# Fitting a nanobody to arsenate reductase

The surface this nanobody covers on arsenate reductase from Sphingomonadaceae is largely helical and rich in acidic side chains, with a methionine and an isoleucine offering some nonpolar area.

Target sequence: MTKTATMTFNPRCGTARKTKAILEEEGYDVTVIEYLKTPLSRDELKRLYDRAGMSAKDGLRAKEQIAKDMNLADASDDEILDAMVEHPILVNRPLVETEKGVILARPQDEVRKIL

Starting nanobody: EVQLVESGGGLVQPGGSLRLSCAASGFTFSDKIMSWVRQAPGKGLEWIGRIFRSGSARYNPSLKSLVTISRDNSKNTLYLQMNSLRAEDTATYYCARNLIISNSSGGVVRGEGAYWGQGTTVTVSS

Predicted structure:
Amino acid sequence: MTKTATMTFNPRCGTARKTKAILEEEGYDVTVIEYLKTPLSRDELKRLYDRAGMSAKDGLRAKEQIAKDMNLADASDDEILDAMVEHPILVNRPLVETEKGVILARPQDEVRKIL
Amino acid sequence: EVQLVESGGGLVQPGGSLRLSCAASGFTFSDKIMSWVRQAPGKGLEWIGRIFRSGSARYNPSLKSLVTISRDNSKNTLYLQMNSLRAEDTATYYCARNLIISNSSGGVVRGEGAYWGQGTTVTVSS
């Protein structure tokens, strides 16, 4: 029986690499989404955050200069989603989906909650 | 063939009001964060504000009481309402997409894929 996972992936991110390794060690067939090259749609981002019980603010890379320039710390979730669609670097990773749920795996061991 | 065409500029007396329009074509306007910026003669670009897909807007604090940005997604049109105009509001006004603005100075930083129109000129004079 094949267990499947999909995850947002930046190969330069150590946490993402470690999360992928955990999934593979646990027998998952992992599909990666290189979201900086093939950005997630607004609807897909909202779906994933909703399934994770997260706001868009919880998924924001607030330290990015673009986030500071746009004052996203004071923005609504809808405004943050709009910004993430235009600037995918704002999307925190890795966001992992399995049959059991969605989680932002930071630190990487958080992924075990949806195995 | 992205196009942004500003209109509605002209001569207005101090204390007057003016509404500028920006007609957008060649892209899905309803999906984009849009901005207004201006450039007074001999000055750098100054950010006025931006408007999100939902219609919520954020403004340069020094201009917040004077301007209102709105959008009509069914007409692919962005609007700038300006009230209580002063001589220092004399400038060329541009609409833009994909603009990044420095918060500390209100200065304009071009984002990847930034695009703006030719501008419309507003002159505030007696």

Numbering runs sequentially along each chain, without an antibody scheme. Every gain, loss and contact described here is a computational estimate, as are the structures, and none has been measured.

At the start, binder Ile33 in CDR1, the first binding loop, rests against target Asp82 and Glu86. In CDR2, binder Arg50 meets target Met70, while binder Phe52, Arg53, Ser56 and Arg58 gather around target Glu79 and Asp82. In CDR3, binder Ile100 lies against target Ile66, Asp69 and His87. Each mutant is built on the running best and replaces it only by ranking higher.

## 1. Position 33

What does methionine in place of binder Ile33 do? The mutant ranks lower. Isoleucine fits against target Asp82 and Glu86, with a backbone hydrogen bond to the latter. The mutant cannot be placed reliably, so a preference for a compact, branched side chain is only an inference.

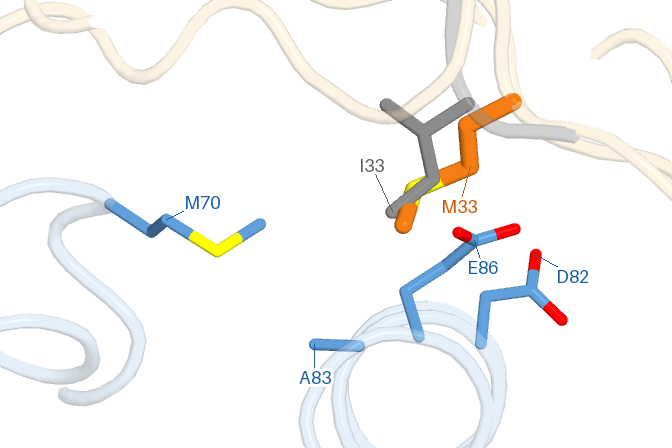
Methionine (orange) in place of binder Ile33 (gray), with target Met70, Asp82, Ala83 and Glu86 in blue. Here and below, any dashes link polar atoms that lie close in one sampled model; the text goes by what most predictions agree on, which may be fewer bonds.

## 2. Positions 33, 53 and 100

What if methionine in place of binder Ile33 comes with glutamate in place of Arg53 and proline in place of Ile100? The modelled interface deteriorates sharply, leaving no dependable pose. Arg53 normally lies against target Arg42 and Asp82. Glutamate might repel that aspartate, but contact residues in all three loops change at once.

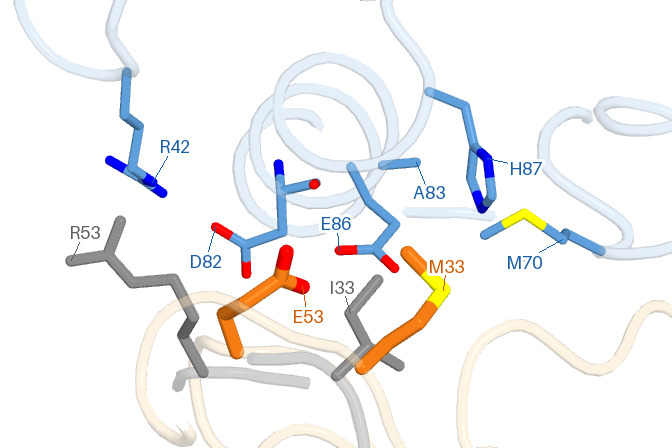
Methionine and glutamate at binder positions 33 and 53, near target Arg42, Asp82 and Glu86.

## 3. Positions 54 and 98

How do arginine in place of binder Ser54 and glycine in place of Asn98 fare? The pair ranks higher and enters the running best. Serine only grazes target Asp82, whereas arginine forms a salt bridge with target Asp78, despite the positive target Arg42 nearby. Glycine gives up a faint contact with target Glu86, and binder Asn103 stops leaning on target Asp69. The bridge is a plausible cause, though neither change is tested alone.

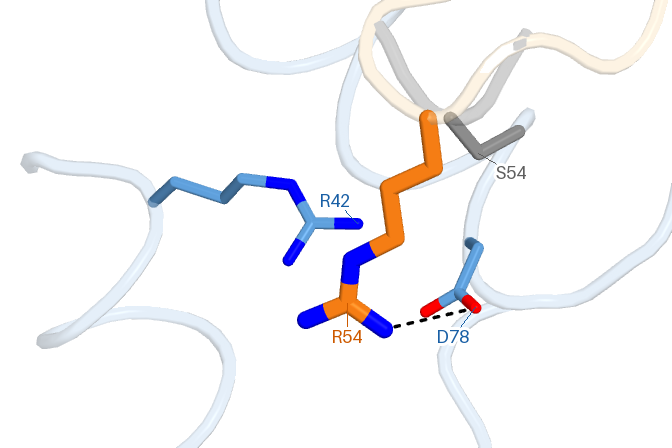
Arginine in place of binder Ser54, with target Arg42 and Asp78.

## 4. Position 53

Can lysine serve in place of binder Arg53? This mutant ranks far lower. Arginine lies along target Arg42 and Asp82, with a backbone hydrogen bond to the aspartate, while the lysine version has no trustworthy placement. Both are positive, so arginine's broad, flat tip may matter beyond its charge.

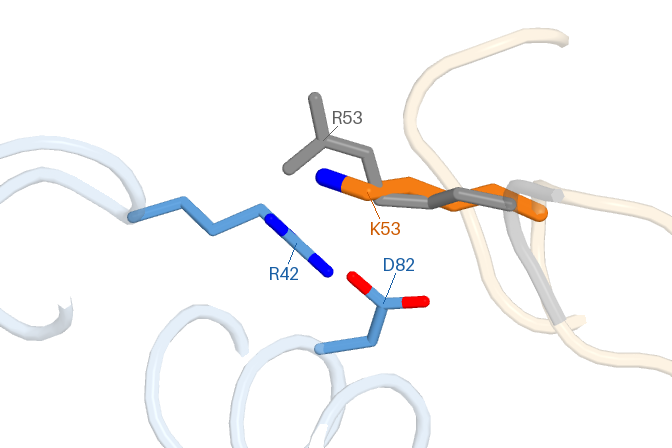
Lysine in place of binder Arg53, with target Arg42 and Asp82.

## 5. Positions 32, 33 and 54

What follows from asparagine in place of binder Lys32, arginine in place of Ile33 and glutamine in place of Arg54? The design ranks much lower, and its pose is uncertain. Lys32 hardly meets the target, so likelier costs are the loss of isoleucine's fit and of the charge that pairs with target Asp78.

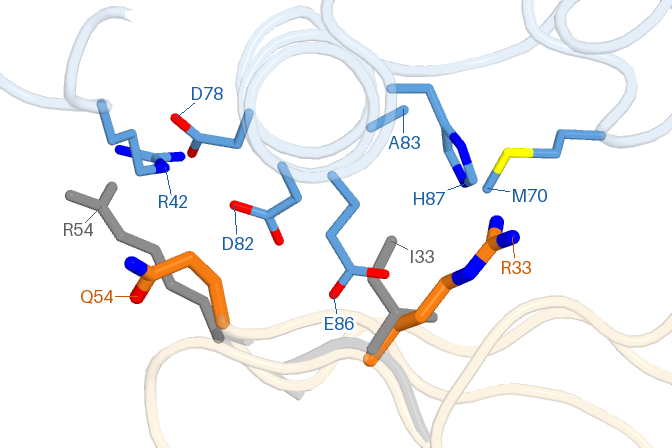
Arginine and glutamine at binder positions 33 and 54, overlaid on the earlier pose near target Asp78, Asp82 and Glu86.

## 6. Positions 31, 33 and 52

How about asparagine in place of binder Asp31, asparagine in place of Ile33 and arginine in place of Phe52? The modelled interface deteriorates greatly. In the running best, Phe52 sits against target Met70, Glu79 and Asp82. Making both it and Ile33 polar may remove useful packing, but there is no reliable structure to confirm this.

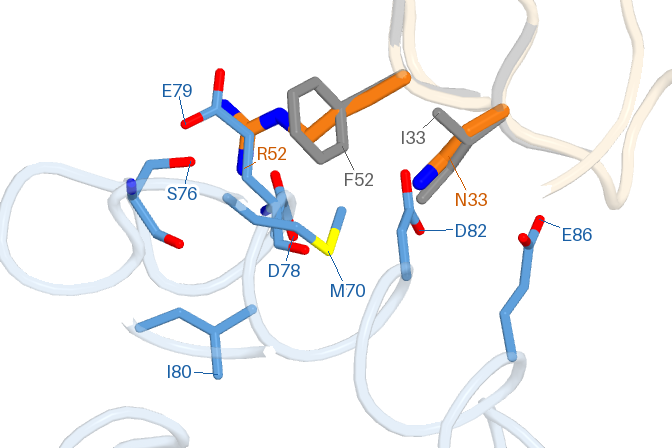
Asparagine and arginine at binder positions 33 and 52, overlaid on the earlier pose near target Met70, Glu79, Asp82 and Glu86.

## 7. Position 31

Does glutamate in place of binder Asp31 make a difference? The modelled interface improves, and the change is carried forward. Glutamate adds one carbon and keeps the charge. Both residues merely brush target Glu86, so the contacts do not explain the gain.

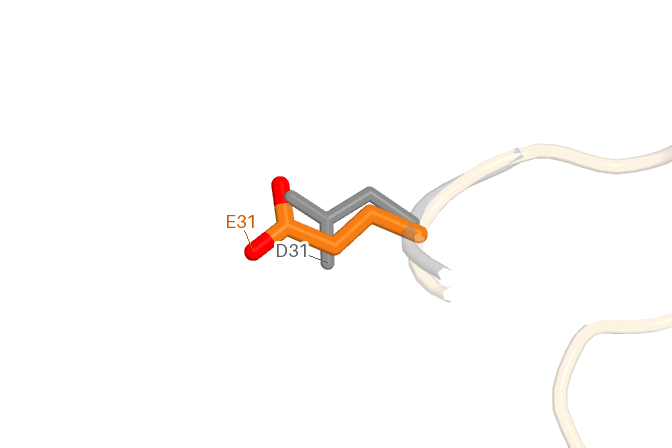
Glutamate in place of binder Asp31, with no target residue close enough to draw.

## 8. Positions 53 and 54

What happens with glutamate in place of binder Arg53 and tyrosine in place of Arg54? The result ranks far lower and cannot be positioned with confidence. Tyrosine cannot keep the salt bridge to target Asp78, and glutamate would bring negative charge toward target Asp82, both probably unwelcome on this acidic patch.

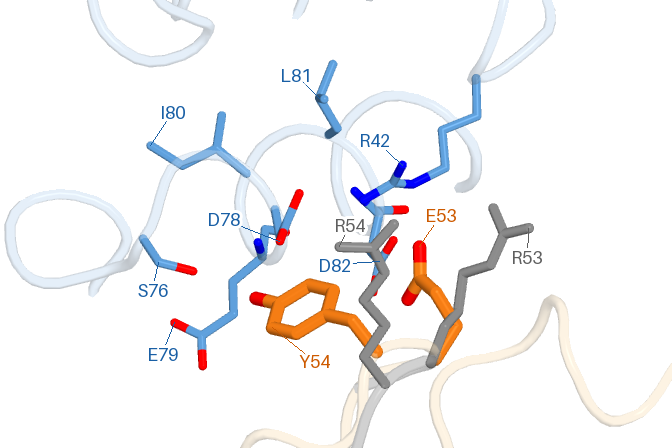
Glutamate and tyrosine at binder positions 53 and 54, overlaid on the earlier pose near target Arg42, Asp78 and Asp82.

## 9. Position 53

How does histidine do in place of binder Arg53? It ranks far lower. Histidine keeps the backbone bond to target Asp82, hydrogen-bonds to target Asp82 and Glu86, and touches target Val85. However, it leaves target Arg42, binder Ile33 comes off target Asp82, and binder Leu99 comes off target His87. The new contacts apparently cannot offset these losses.

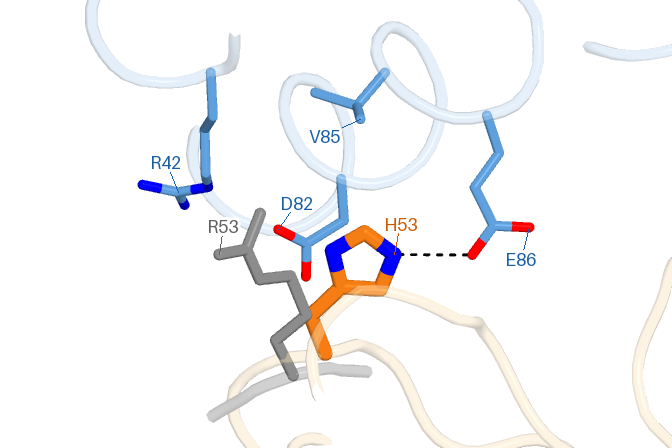
Histidine in place of binder Arg53, with target Arg42, Asp82, Val85 and Glu86.

## 10. Positions 54, 99 and 101

Where do serine in place of binder Arg54, phenylalanine in place of Leu99 and glycine in place of Ile101 lead? The modelled interface deteriorates badly. Phenylalanine retains leucine's contacts with target Ile66, Met70 and His87 and adds Asp69, while binder position 101 stays peripheral. The lost bridge to target Asp78 is the clearest suspect, although the larger ring could contribute.

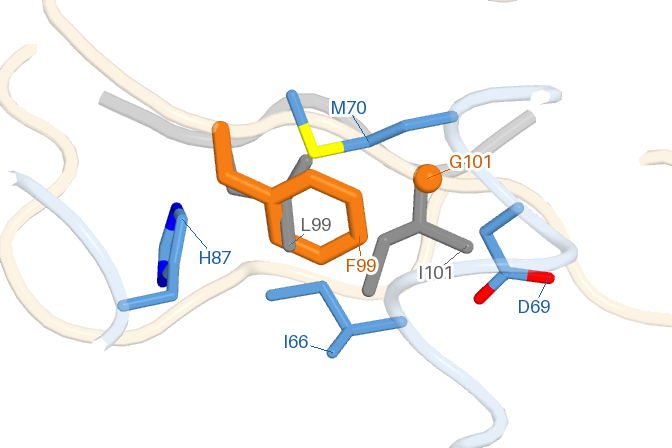
Phenylalanine and glycine at binder positions 99 and 101, with target Ile66, Asp69, Met70 and His87.

## 11. Positions 33, 53 and 101

What comes of tyrosine in place of binder Ile33, aspartate in place of Arg53 and glutamine in place of Ile101? Together they rank lower. Tyrosine trades target Asp82 for Met70 and His87, and glutamine remains marginal. Aspartate forms a salt bridge with target Arg42 but sits near the like charge of target Asp82. Binder Lys32 and Arg97 gain bridges to target Glu86, while binder Leu99 loses target Ile66 and His87. Extra charge pairs evidently do not guarantee a gain.

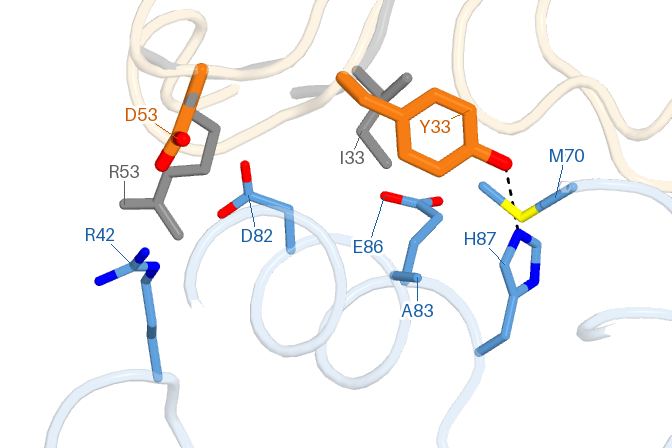
Tyrosine and aspartate at binder positions 33 and 53, near target Arg42, Met70, Asp82, Glu86 and His87.

## 12. Position 33

What is the effect of tryptophan in place of binder Ile33? The mutant ranks much lower, with no credible docking arrangement. The double ring may not fit where isoleucine meets target Asp82 and Glu86. Since the slimmer methionine also loses, shape probably matters alongside size.

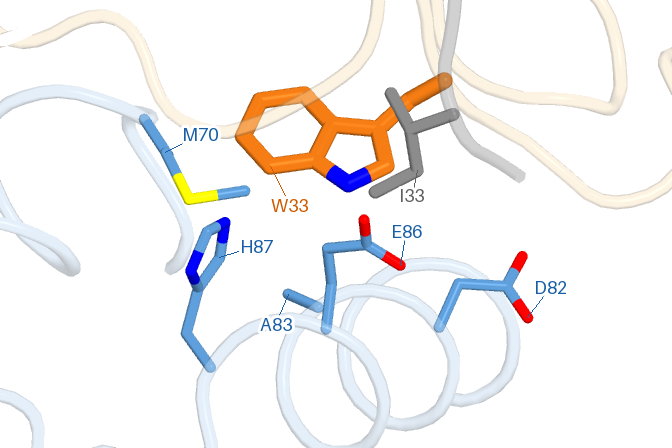
Tryptophan in place of binder Ile33, near target Met70, Asp82, Glu86 and His87.

## 13. Positions 33, 50 and 56

How does the binder respond to leucine in place of Ile33, asparagine in place of Arg50 and leucine in place of Ser56? Its modelled interface deteriorates steeply. Asparagine may be too short to reach target Met70, and leucine lacks the hydroxyl that serine offers target Glu79. With the pose unresolved, these effects cannot be separated from the altered branching at binder position 33.

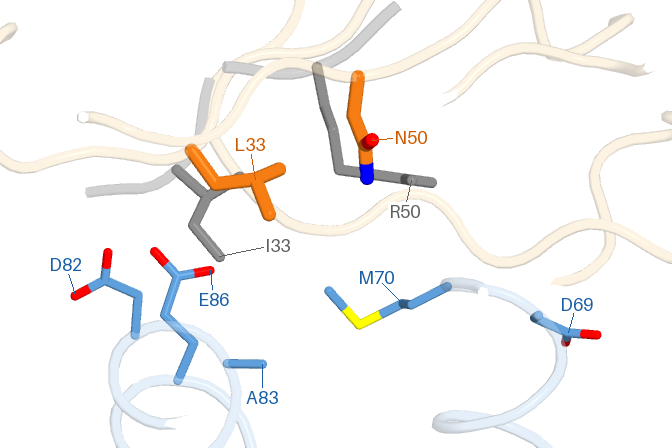
Leucine and asparagine at binder positions 33 and 50, near target Met70, Asp82 and Glu86.

## 14. Positions 52, 101 and 110

What about tyrosine in place of binder Phe52, glycine in place of Ile101 and lysine in place of Arg110? This combination ranks higher and becomes the running best. Tyrosine keeps an aromatic ring against target Glu79 and Asp82, though no longer against Met70, which the glycine and lysine only skim. Binder Arg50 regains a hydrogen bond to the target Met70 backbone, and binder Val109 settles against target Asp69. These indirect adjustments may explain the gain, but no single change can claim it.

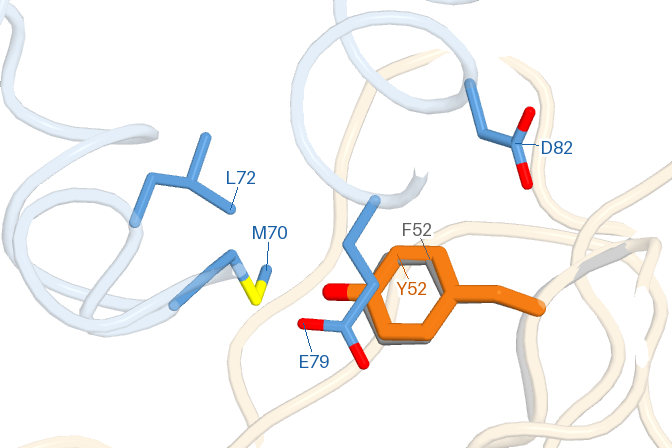
Tyrosine in place of binder Phe52, with target Met70, Leu72, Glu79 and Asp82.

## 15. Position 50

Does valine work in place of binder Arg50? The modelled interface deteriorates. Arginine both rests on target Met70 and hydrogen-bonds to its backbone, whereas valine makes no lasting contact, and binder Leu99 also loses target Ile66. The position seems to need reach and a hydrogen-bond donor.

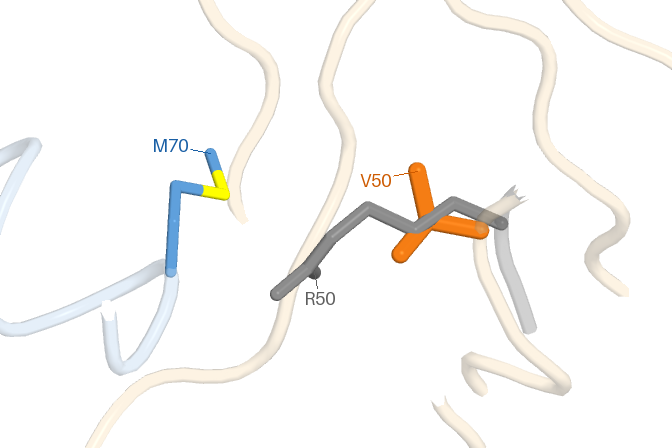
Valine in place of binder Arg50, with target Met70.

## 16. Positions 52, 54 and 57

How do phenylalanine in place of binder Tyr52, serine in place of Arg54 and threonine in place of Ala57 compare? They rank lower. Either ring meets target Glu79 and Asp82, and binder position 57 has no steady partner. That again points to the missing salt bridge with target Asp78, without isolating it.

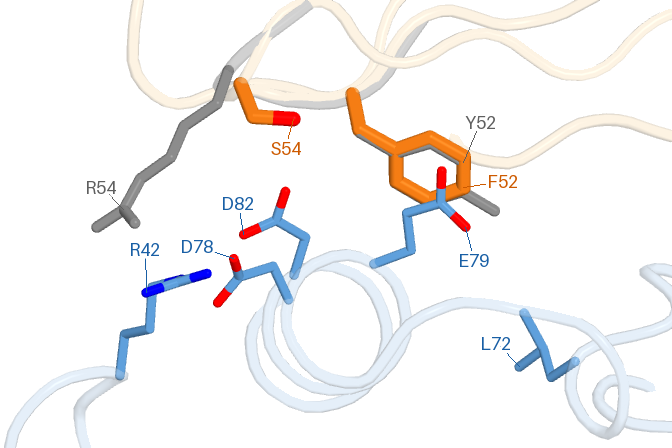
Phenylalanine and serine at binder positions 52 and 54, near target Asp78, Glu79 and Asp82.

## 17. Positions 53 and 100

What do glutamine in place of binder Arg53 and leucine in place of Ile100 bring? The design ranks far lower. Glutamine gains a hydrogen bond to target Glu86 but loses the contact with target Arg42 and the backbone bond to target Asp82. As with histidine, binder Ile33 slips off that aspartate. Either residue at binder position 100 scarcely reaches target Met70, making glutamine the likelier cause.

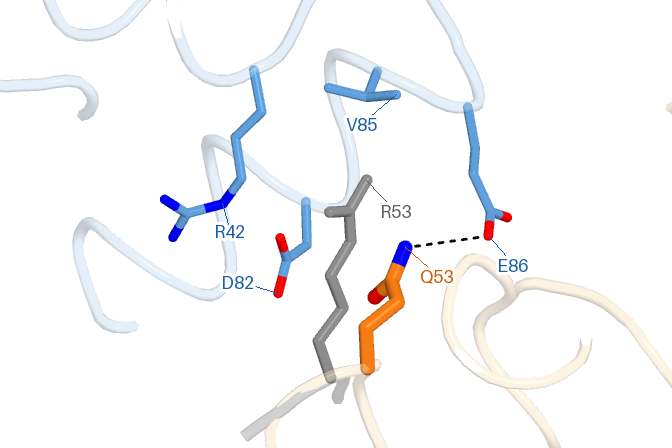
Glutamine in place of binder Arg53, with target Arg42, Asp82, Val85 and Glu86.

## What this target wants

The overall best is mutant 14, which ranks far higher than the start and has a confidently predicted interface. It carries Glu31, Tyr52, Arg54, Gly98, Gly101 and Lys110.

Final nanobody: EVQLVESGGGLVQPGGSLRLSCAASGFTFSEKIMSWVRQAPGKGLEWIGRIYRRGSARYNPSLKSLVTISRDNSKNTLYLQMNSLRAEDTATYYCARGLIGSNSSGGVVKGEGAYWGQGTTVTVSS

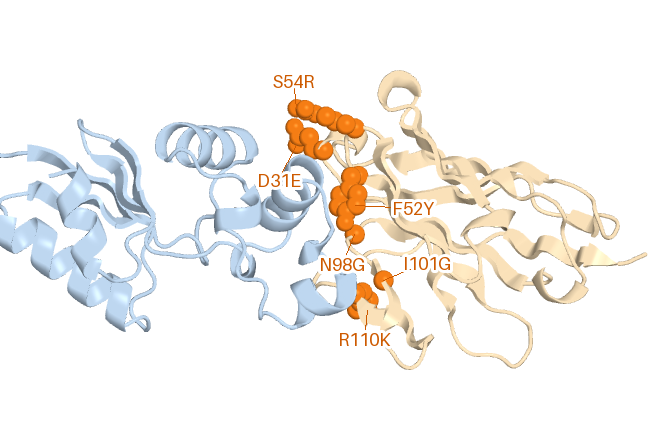
The final complex, with the target pale blue, the binder pale orange and side chains that differ from the start as orange spheres.

The predictions favor a binder that meets this acidic surface with arginines and closely fitted packing. Single changes give the firmest support to three binder residues: compact, branched Ile33 against target Asp82 and Glu86, long Arg50 reaching target Met70, and Arg53 against target Arg42 and Asp82.

Combined changes suggest keeping binder Arg54 for its bridge to target Asp78, and an aromatic ring at binder position 52. In the final model, binder Ser56 and Arg58 supply polar partners for target Glu79, binder Leu99 covers target Ile66, Met70 and His87, and binder Val109 rests on target Asp69, though none is tested alone.

The predictions disfavor longer or bulkier side chains at binder position 33, a short nonpolar one at 50, and every tested replacement at 53, even lysine. They also caution against removing an arginine merely because target Arg42 is close, or adding polar contacts at the expense of existing packing.